Q: The target is the dATP/dGTP diphosphohydrolase MazZ domain-containing protein from Tuwongella immobilis.

Target sequence: MSEQIRIKRDFIRSNDGLIEMPKETSGFINAILSVAQFRGSITSEIWGHLHACLLDASWEWSQKTFGSVEYRGPKGPLLHLEKEVREAVQAIGTPELAEELADCQLLIWDAARRAGLGPVELLMEVWKKLQKNQKRHWPKPTTDQPVEHLREDSK

Starting minibinder sequence: SIKFGGLTLSEIAKILEEGKIDKVIEILEKNPDDENAREMLKIAKFAKKKGEHYIDILIMVLKVLSQ

In silico complex, binder last:
Amino acid sequence: MSEQIRIKRDFIRSNDGLIEMPKETSGFINAILSVAQFRGSITSEIWGHLHACLLDASWEWSQKTFGSVEYRGPKGPLLHLEKEVREAVQAIGTPELAEELADCQLLIWDAARRAGLGPVELLMEVWKKLQKNQKRHWPKPTTDQPVEHLREDSK
Amino acid sequence: SIKFGGLTLSEIAKILEEGKIDKVIEILEKNPDDENAREMLKIAKFAKKKGEHYIDILIMVLKVLSQ
């Protein structure tokens, strides 16, 4: 609910005389997190940097581990996502839900990249879909079951 | 204060803010016997290779560390 924004200060103290060596994208992620901890907050600038570096890091890892888009398309990540969504539902009410949701997010990013949809294109599609949903009529939920929009040819 | 090829962290950050990462790299390369310069050179070259947003991250980090 409220935020996992706090980050250990040990990185900054341990580097009083030397700079942590961000030779890879993960090193830059750690440096951003240390700045956030030093400042005591995550500003929109820090959030933007963190988000961009996570997209880079996850894509770098996926290509190294599973190959380029020429050898692996979106089907693998999407089938894996189907499994992960079921695991996430089973984890509701436990601490494991956070990890399951993170797995789902990584798989969506990977599937999009392998389908030729970069992060900017994906974000634009999210906005377009949100606009469509906002124009539709959605009944108020009465249970914890999925809610579907009302179709034009129904009452 | 700690120096990197004769530059402080604050001086490096200012040069980077002016868009002059190649100048930073040149200065660091001229000081191969300085361990600090060698390590900062690895960082600067990586940021340059990755692009402007990594250079912006580096500027932010250097400003924090220079306090």
């Amino acid at each position: 609910m409220s935020e996992q924004i706090r980050i250990k200060r040990d990185f900054i103290r341990s580097n009083d005389g030397l700079i942590e060596m961000p030779k890879e994208t993960s090193g830059f992620i750690n440096a951003i997190l240390s700045v956030a901890q030093f400042r005591g907050s995550i500003t929109s600038e820090i959030w933007g940097h963190l988000h961009a570096c996570l997209l880079d890091a996850s894509w770098e890892w996926s290509q190294k581990t599973f190959g380029s888009v020429e050898y692996r398309g979106p089907k693998g990540p999407l089938l894996h996502l189907e499994k992960e969504v079921r695991e996430a539902v089973q984890a509701i009410g436990t601490p494991e839900l956070a990890e399951e949701l993170a797995d789902c997010q990584l798989l969506i990013w990977d599937a999009a990249r392998r389908a030729g949809l970069g992060p900017v294109e994906l974000l634009m599609e999210v906005w377009k879909k949100l606009q469509k949903n906002q124009k539709r009529h959605w009944p108020k939920p009465t249970t914890d079951q999925p809610v579907e929009h009302l179709r034009e040819d129904s009452k | 204060s700690i120096k990197f090829g004769g530059l402080t962290l604050s001086e490096i950050a200012k040069i980077l803010e002016e868009g002059k990462i190649d100048k930073v790299i040149e200065i660091l390369e001229k000081n191969p016997d300085d361990e600090n310069a060698r390590e900062m050179l690895k960082i600067a070259k990586f940021a340059k290779k990755k692009g402007e947003h990594y250079i912006d991250i580096l500027i932010m980090v250097l400003k924090v560390l220079s306090q």

A: All structures and outcomes here are computed predictions, with no experimental test behind them.

Q: In the first trial, does the M60V variant hold on to the target more tightly than the starting design?

A: Seemingly not; its predicted grip loosens sharply. Met60, in the binder's fourth helix, lies against the target's Val35 and His49. With valine there, no reliable bound arrangement emerges. A short, branched side chain probably cannot span the distance that methionine covers. The starting design remains the reference, the best so far.

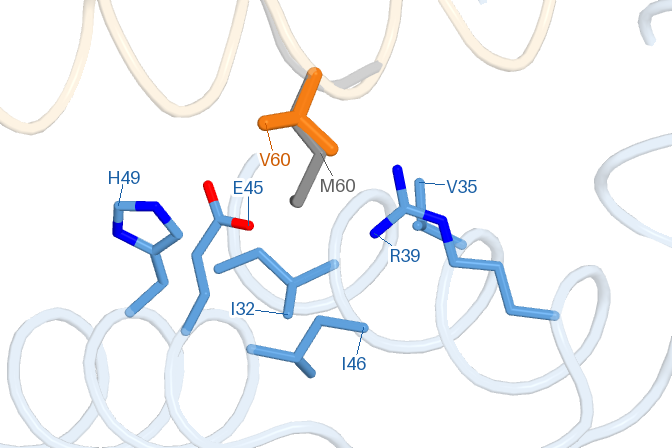
M60V is overlaid on the earlier pose near target Val35 and His49, with the old side chain gray, the new one orange and target residues blue. Throughout, dashed lines are the polar contacts of just the one model drawn; some don't hold up in repeat predictions, and the text doesn't count them.

Q: Is binding impaired by K50R?

A: No, it's predicted to be preserved. Lys50, in the binder's third helix, forms a salt bridge with the target's Glu60. Arginine keeps that bridge, adds another to target Asp56 and hydrogen-bonds to target Thr25. Either positive side chain seems to suit this acidic patch, but the extra contacts bring no clear advantage, so lysine stays.

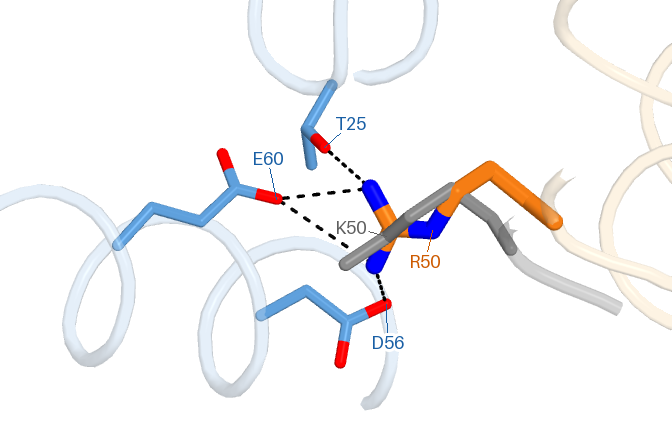
K50R is shown with target Thr25, Asp56 and Glu60.

Q: Is the I43T variant expected to keep, gain or lose binding?

A: It is expected to gain a great deal. Ile43, in the binder's third helix, rests on the target's Ile19, Met21 and Pro22. Threonine gives up Ile19, keeps the other two and hydrogen-bonds to the backbone of Pro22. Elsewhere, binder Met40 picks up target Met21, while binder Tyr54 loses its packing against target Thr25.

Threonine is branched like isoleucine but carries a hydroxyl, which plausibly lets it satisfy the target loop's backbone while still fitting against its side chains. The I43T variant becomes the reference.

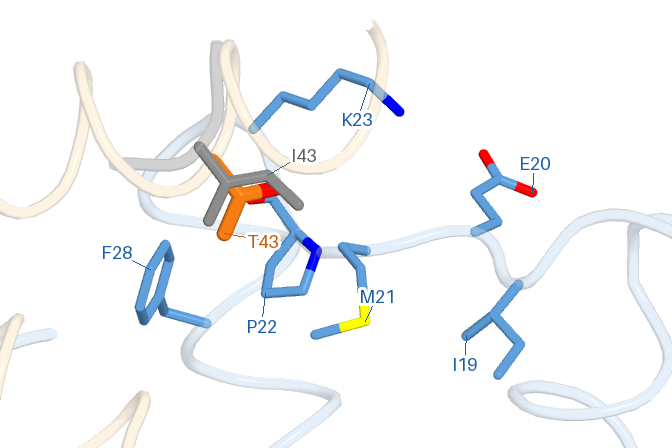
I43T is shown with target Ile19, Met21 and Pro22.

Q: What happens to affinity when H53Y is introduced into the binder?

A: Predicted affinity falls. His53, in the fourth helix, sits against the target's His49 and Ala52. Tyrosine keeps Ala52 and gains a hydrogen bond to target Asp56, but loses His49. The new bond apparently does not make up for that loss or for the larger ring, and the substitution is dropped.

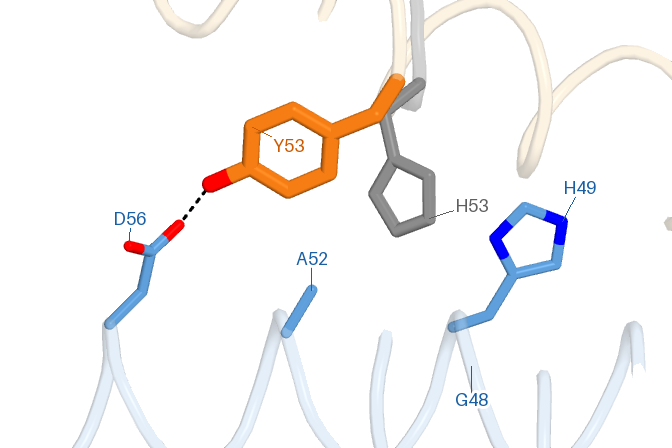
H53Y is shown with target His49, Ala52 and Asp56.

Q: Determine whether binding rises after L65Y.

A: No, predicted binding stays about flat. Leu65, near the end of the binder's fourth helix, contacts the target's Ile12. Tyrosine retains that contact and also reaches target Phe11. This nonpolar patch seems to accept an aromatic ring without rewarding it, so the reference keeps leucine.

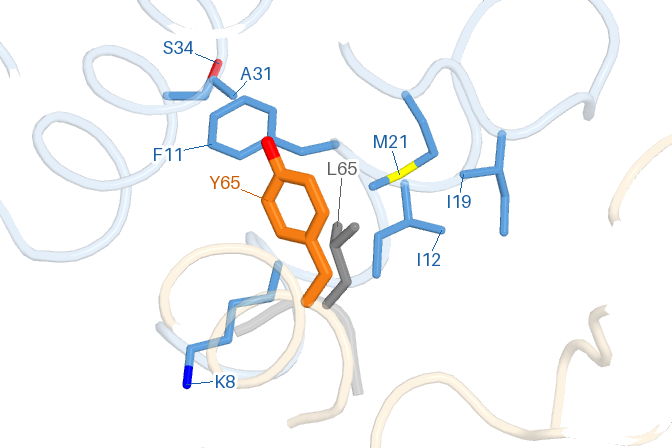
L65Y is shown with target Phe11 and Ile12.

Q: Evaluate F46E: better binder, worse binder, or equivalent?

A: A worse binder, by prediction. Phe46, in the third helix, spreads across the target's Lys23, Glu24, Thr25 and Phe28. Glutamate retains only Lys23, although binder Lys50 gains a hydrogen bond to target Thr25. The likely cost is the loss of a broad, flat surface covering several residues at once. Phenylalanine stays.

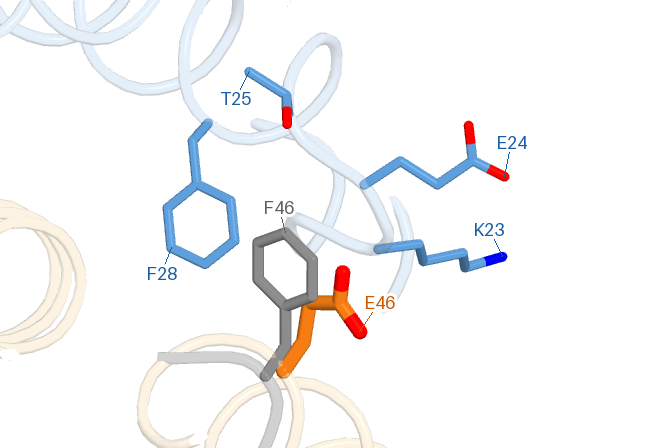
F46E is shown with target Lys23, Glu24, Thr25 and Phe28.

Q: Does the L9M variant hold on to the target more tightly?

A: Seemingly not; its modelled grip stays similar. Leu9, in the binder's first helix, only grazes the target's Ile19, whereas methionine settles against it. One nonpolar side chain replaces another at what looks like the edge of the interface, and the closer contact is too little to change the reference.

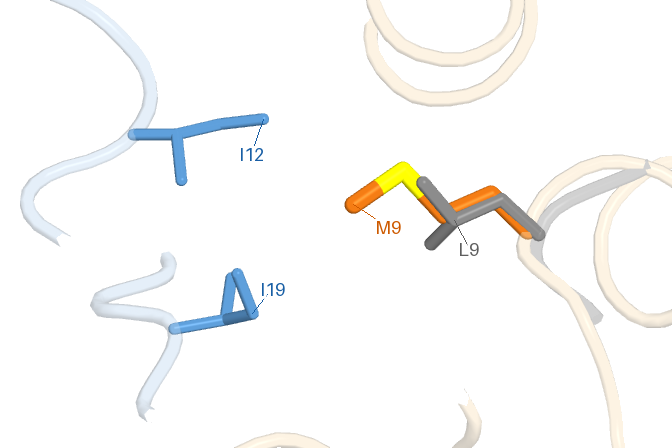
L9M is shown with target Ile12 and Ile19.

Q: Is binding impaired by D56E?

A: No, the prediction is that it's preserved. The binder's own Asp56, in the fourth helix, makes only glancing contact with the target's His49, and so does glutamate. The charge is the same and the extra length finds no new partner, which fits the unchanged outcome. Aspartate is retained.

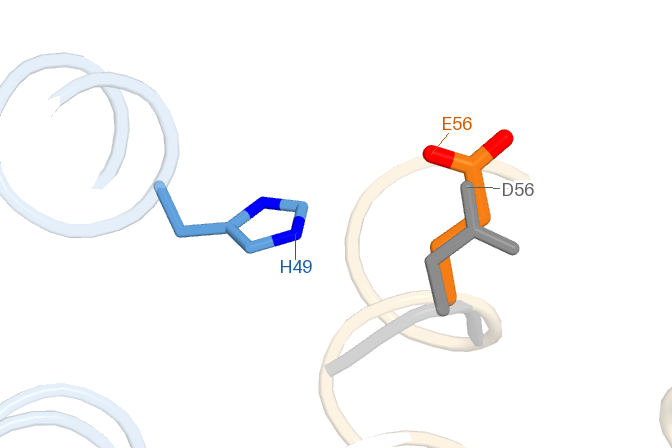
D56E is shown with target His49.

Q: Should the L65E variant keep, gain or lose binding?

A: It is predicted to lose binding. Where binder Leu65 contacts the target's Ile12, glutamate touches Arg9, Phe11 and Ile12. It has more neighbours, but forms no salt bridge with the arginine. Since tyrosine is tolerated here, the trouble is probably a charged group set against nonpolar side chains. The reference is unchanged.

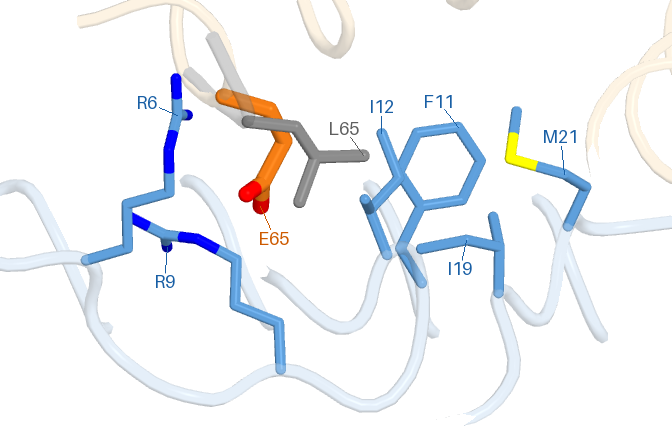
L65E is shown with target Arg9, Phe11 and Ile12.

Q: What happens to affinity when V61M is introduced?

A: Computed affinity falls steeply. In the reference, Val61 of the fourth helix lightly brushes the target's Met21, Ala31 and Val35. That might suggest room to fill, yet the methionine variant has no dependable placement on the target. The longer side chain may crowd the two proteins apart, though the contacts cannot establish this. Valine stays.

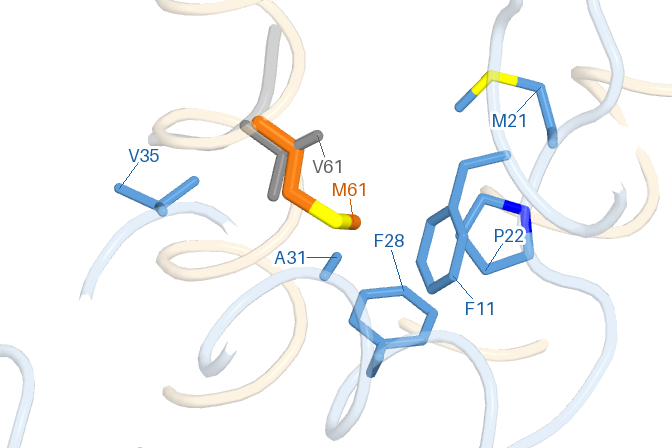
V61M is shown with target Met21, Ala31 and Val35.

Q: Determine whether binding rises after L65D.

A: No, it is predicted to fall sharply. Binder Leu65 rests on the target's Ile12, and with aspartate in its place the binding geometry becomes uncertain. As with glutamate, negative charge seems ill suited to this patch. Aspartate may fare worse because it has less hydrocarbon to offer and is less favorable in a helix. It is not carried forward.

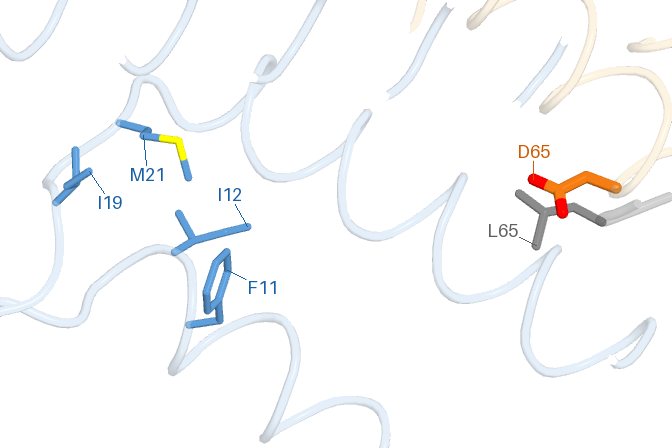
L65D is shown with target Phe11, Ile12, Ile19 and Met21.

Q: Evaluate Y54F: better, worse, or equivalent?

A: Worse, according to the prediction. Tyr54, in the binder's fourth helix, lays its ring against the target's Phe28 and Cys53 and hydrogen-bonds to target Asp56. Phenylalanine keeps both ring contacts and adds target Thr25, while binder Thr43 gains target Phe28. Without the hydroxyl, however, the bond to Asp56 is gone. That bond appears to be worth more than the added packing, so tyrosine remains.

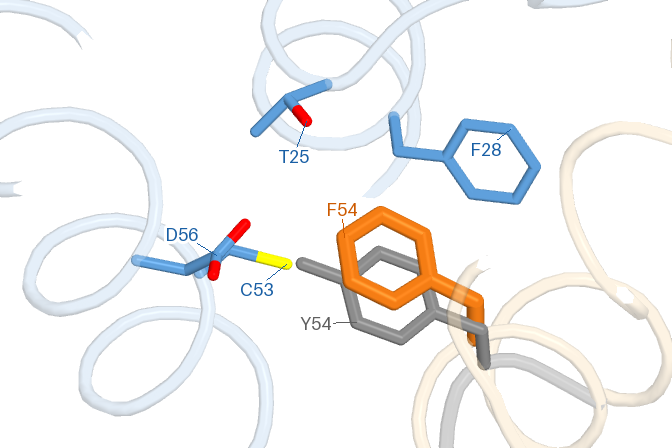
Y54F is shown with target Thr25, Phe28, Cys53 and Asp56.

Q: Does the F46N variant hold on more tightly?

A: Seemingly not; its predicted grip loosens drastically. Binder Phe46 covers the target's Lys23, Glu24, Thr25 and Phe28, whereas the asparagine variant yields no trustworthy complex. A small polar amide is presumably a poor replacement for the ring's wide nonpolar face. The reference stands.

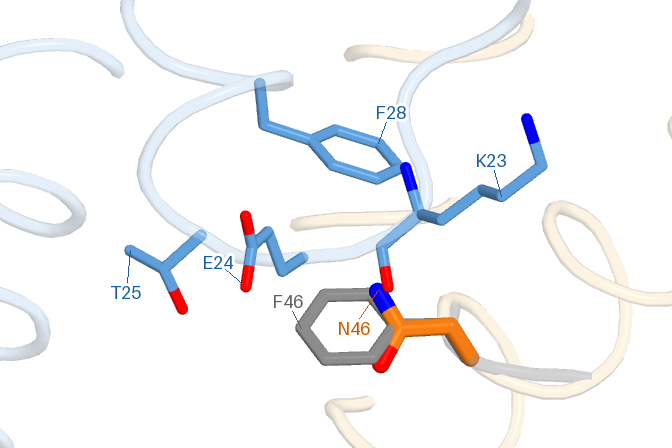
F46N is overlaid on the earlier pose near target Lys23, Glu24, Thr25 and Phe28.

Q: Is binding impaired by F46K?

A: Yes, it's predicted to be badly impaired. With lysine replacing the ring that spans target Lys23 to Thr25 and Phe28, the binder again lacks a convincing position. Repulsion from target Lys23 could contribute, but acidic, neutral and basic replacements all do worse, which points to loss of the ring as the shared cause. Phe46 is kept.

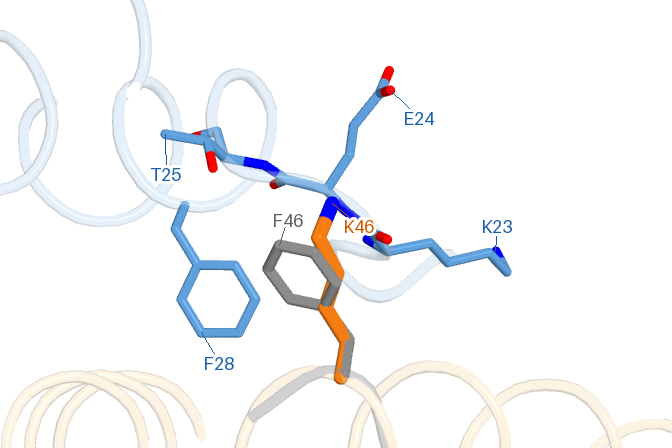
F46K is overlaid on the earlier pose near target Lys23, Glu24, Thr25 and Phe28.

Q: Is the L62W variant expected to keep, gain or lose binding?

A: It is expected to gain. Leu62, in the fourth helix, hardly reaches the target's Met21, while the larger tryptophan presses against it. Around it, binder Phe4 gains target Met21, binder Leu9 gains target Ile19, and binder Thr43 adds a hydrogen bond to the Met21 backbone. Binder Met60 loses target Val35.

The indole may help this stretch of the target settle against several binder residues together. This variant, carrying I43T and L62W, becomes the reference.

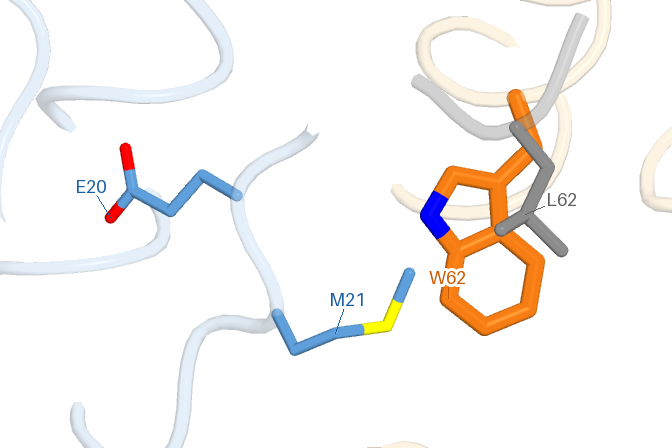
L62W is shown with target Glu20 and Met21.

Q: What happens to affinity when L58V is introduced?

A: Affinity is predicted to fall. Leu58, in the fourth helix, touches both Pro22 and Phe28 of the target. Valine holds on to Phe28 alone and is probably too short to bridge the loop and the helix that carry these two residues. Leucine is retained.

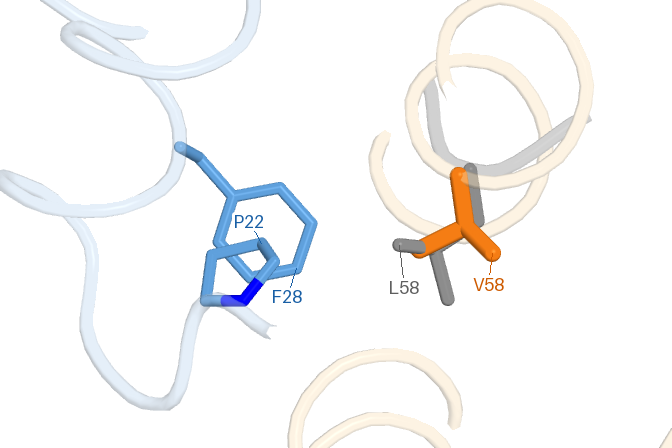
L58V is shown with target Pro22 and Phe28.

Q: Determine whether binding rises after L58F.

A: No, modelled binding falls a long way. Despite its size, phenylalanine loses leucine's contact with target Pro22 and only skims target Phe28. Binder Thr43 also loses its bond to the target's Met21 backbone, and binder Val61 loses target Val35, though binder Leu65 gains target Phe11.

The rigid ring seems to disturb the surrounding fit. With valine also doing worse, the site appears to call for leucine's size and shape, and the reference keeps it.

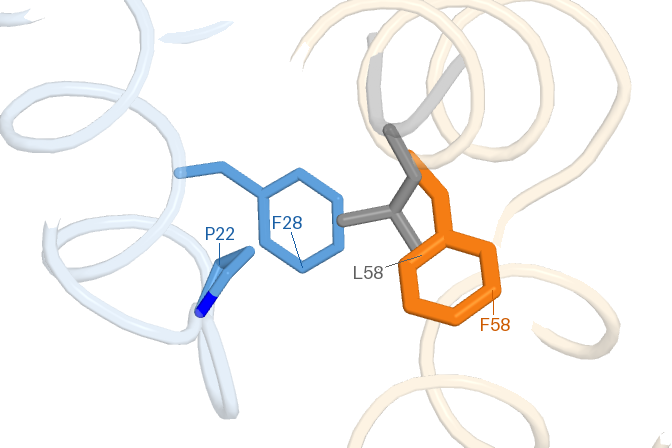
L58F is shown with target Pro22 and Phe28.

Q: Evaluate F46N again, now with Trp62 present: better, worse, or equivalent?

A: Far worse, as predicted before. Binder Phe46 still lies across the target's Lys23, Glu24, Thr25 and Phe28, and asparagine again leaves no credible bound structure. The gain from tryptophan apparently cannot compensate for the missing ring, so the reference is unchanged.

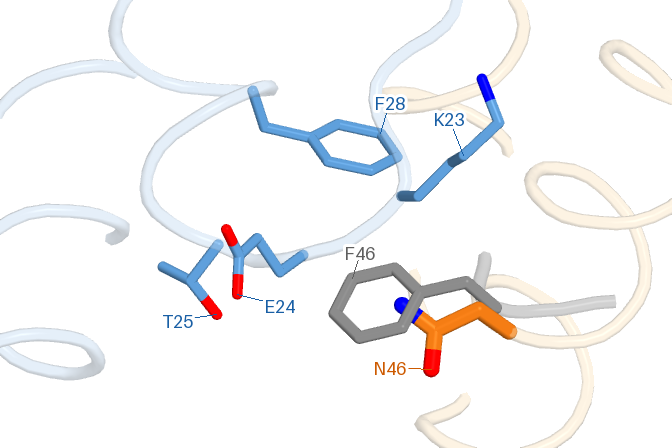
F46N is overlaid on the earlier design's pose beside target Lys23, Glu24, Thr25 and Phe28.

Q: Does the H53Q variant hold on to the target more tightly?

A: Seemingly yes; its predicted grip tightens. In the current reference, binder His53 hydrogen-bonds to the target's His49 and lies against both His49 and Ala52. Glutamine keeps the bond and the Ala52 contact but no longer packs against His49. Elsewhere, binder Phe4 gains target Ile19, binder Glu39 gains target Lys23, and binder Met60 recovers target Val35. Binder Trp62 and Leu65 lose their contacts with target Met21 and Ile19, respectively.

Unlike tyrosine, the flexible amide stays linked to His49 and may let the interface shift into a better fit, but the local contacts alone do not explain the gain. The substitution is kept.

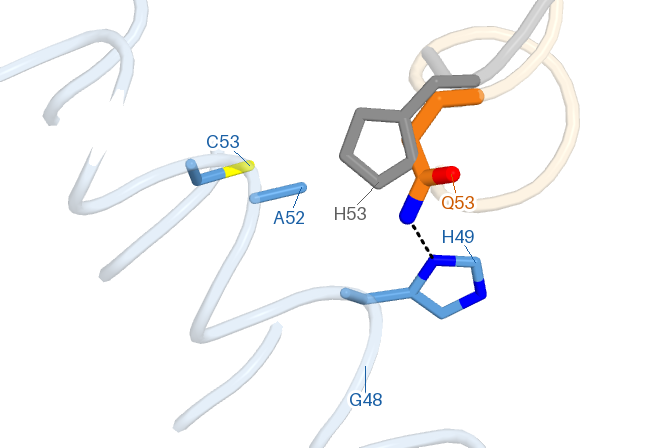
H53Q is shown with target His49 and Ala52.

Q: Which design is best overall?

A: The one combining I43T, L62W and H53Q. It is predicted to bind far better than the starting design, with a confidently modelled interface.

Final sequence: SIKFGGLTLSEIAKILEEGKIDKVIEILEKNPDDENAREMLKTAKFAKKKGEQYIDILIMVWKVLSQ

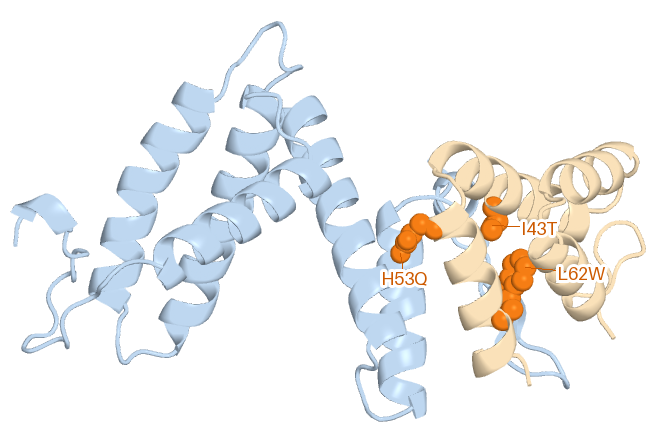
The whole final complex is shown with the target pale blue, the binder pale orange and the side chains that differ from the start as orange spheres.

Q: What does this target want from a binder?

A: The predictions favor well-fitted nonpolar side chains around the target's Phe28 and Val35. On the binder, that means an aromatic ring at 46, leucine at 58, a long methionine at 60 and a compact valine at 61. Tryptophan is favored at 62, where it ends up hydrogen-bonded to the backbone of target Glu20.

They also favor a few well-placed polar groups: Thr43 for the backbone of target Met21 and Pro22, Gln53 for target His49, and the Tyr54 hydroxyl for target Asp56. Lysine or arginine at 50 serves the acidic patch at target Asp56 and Glu60. Binder positions 9 and 56 tolerate the conservative substitutions tried, and 65 accepts leucine or tyrosine.

The predictions disfavor polar or charged replacements at 46, acids at 65, tyrosine at 53 and phenylalanine at 54, along with shortening 60, lengthening 61 or making 58 smaller or bulkier.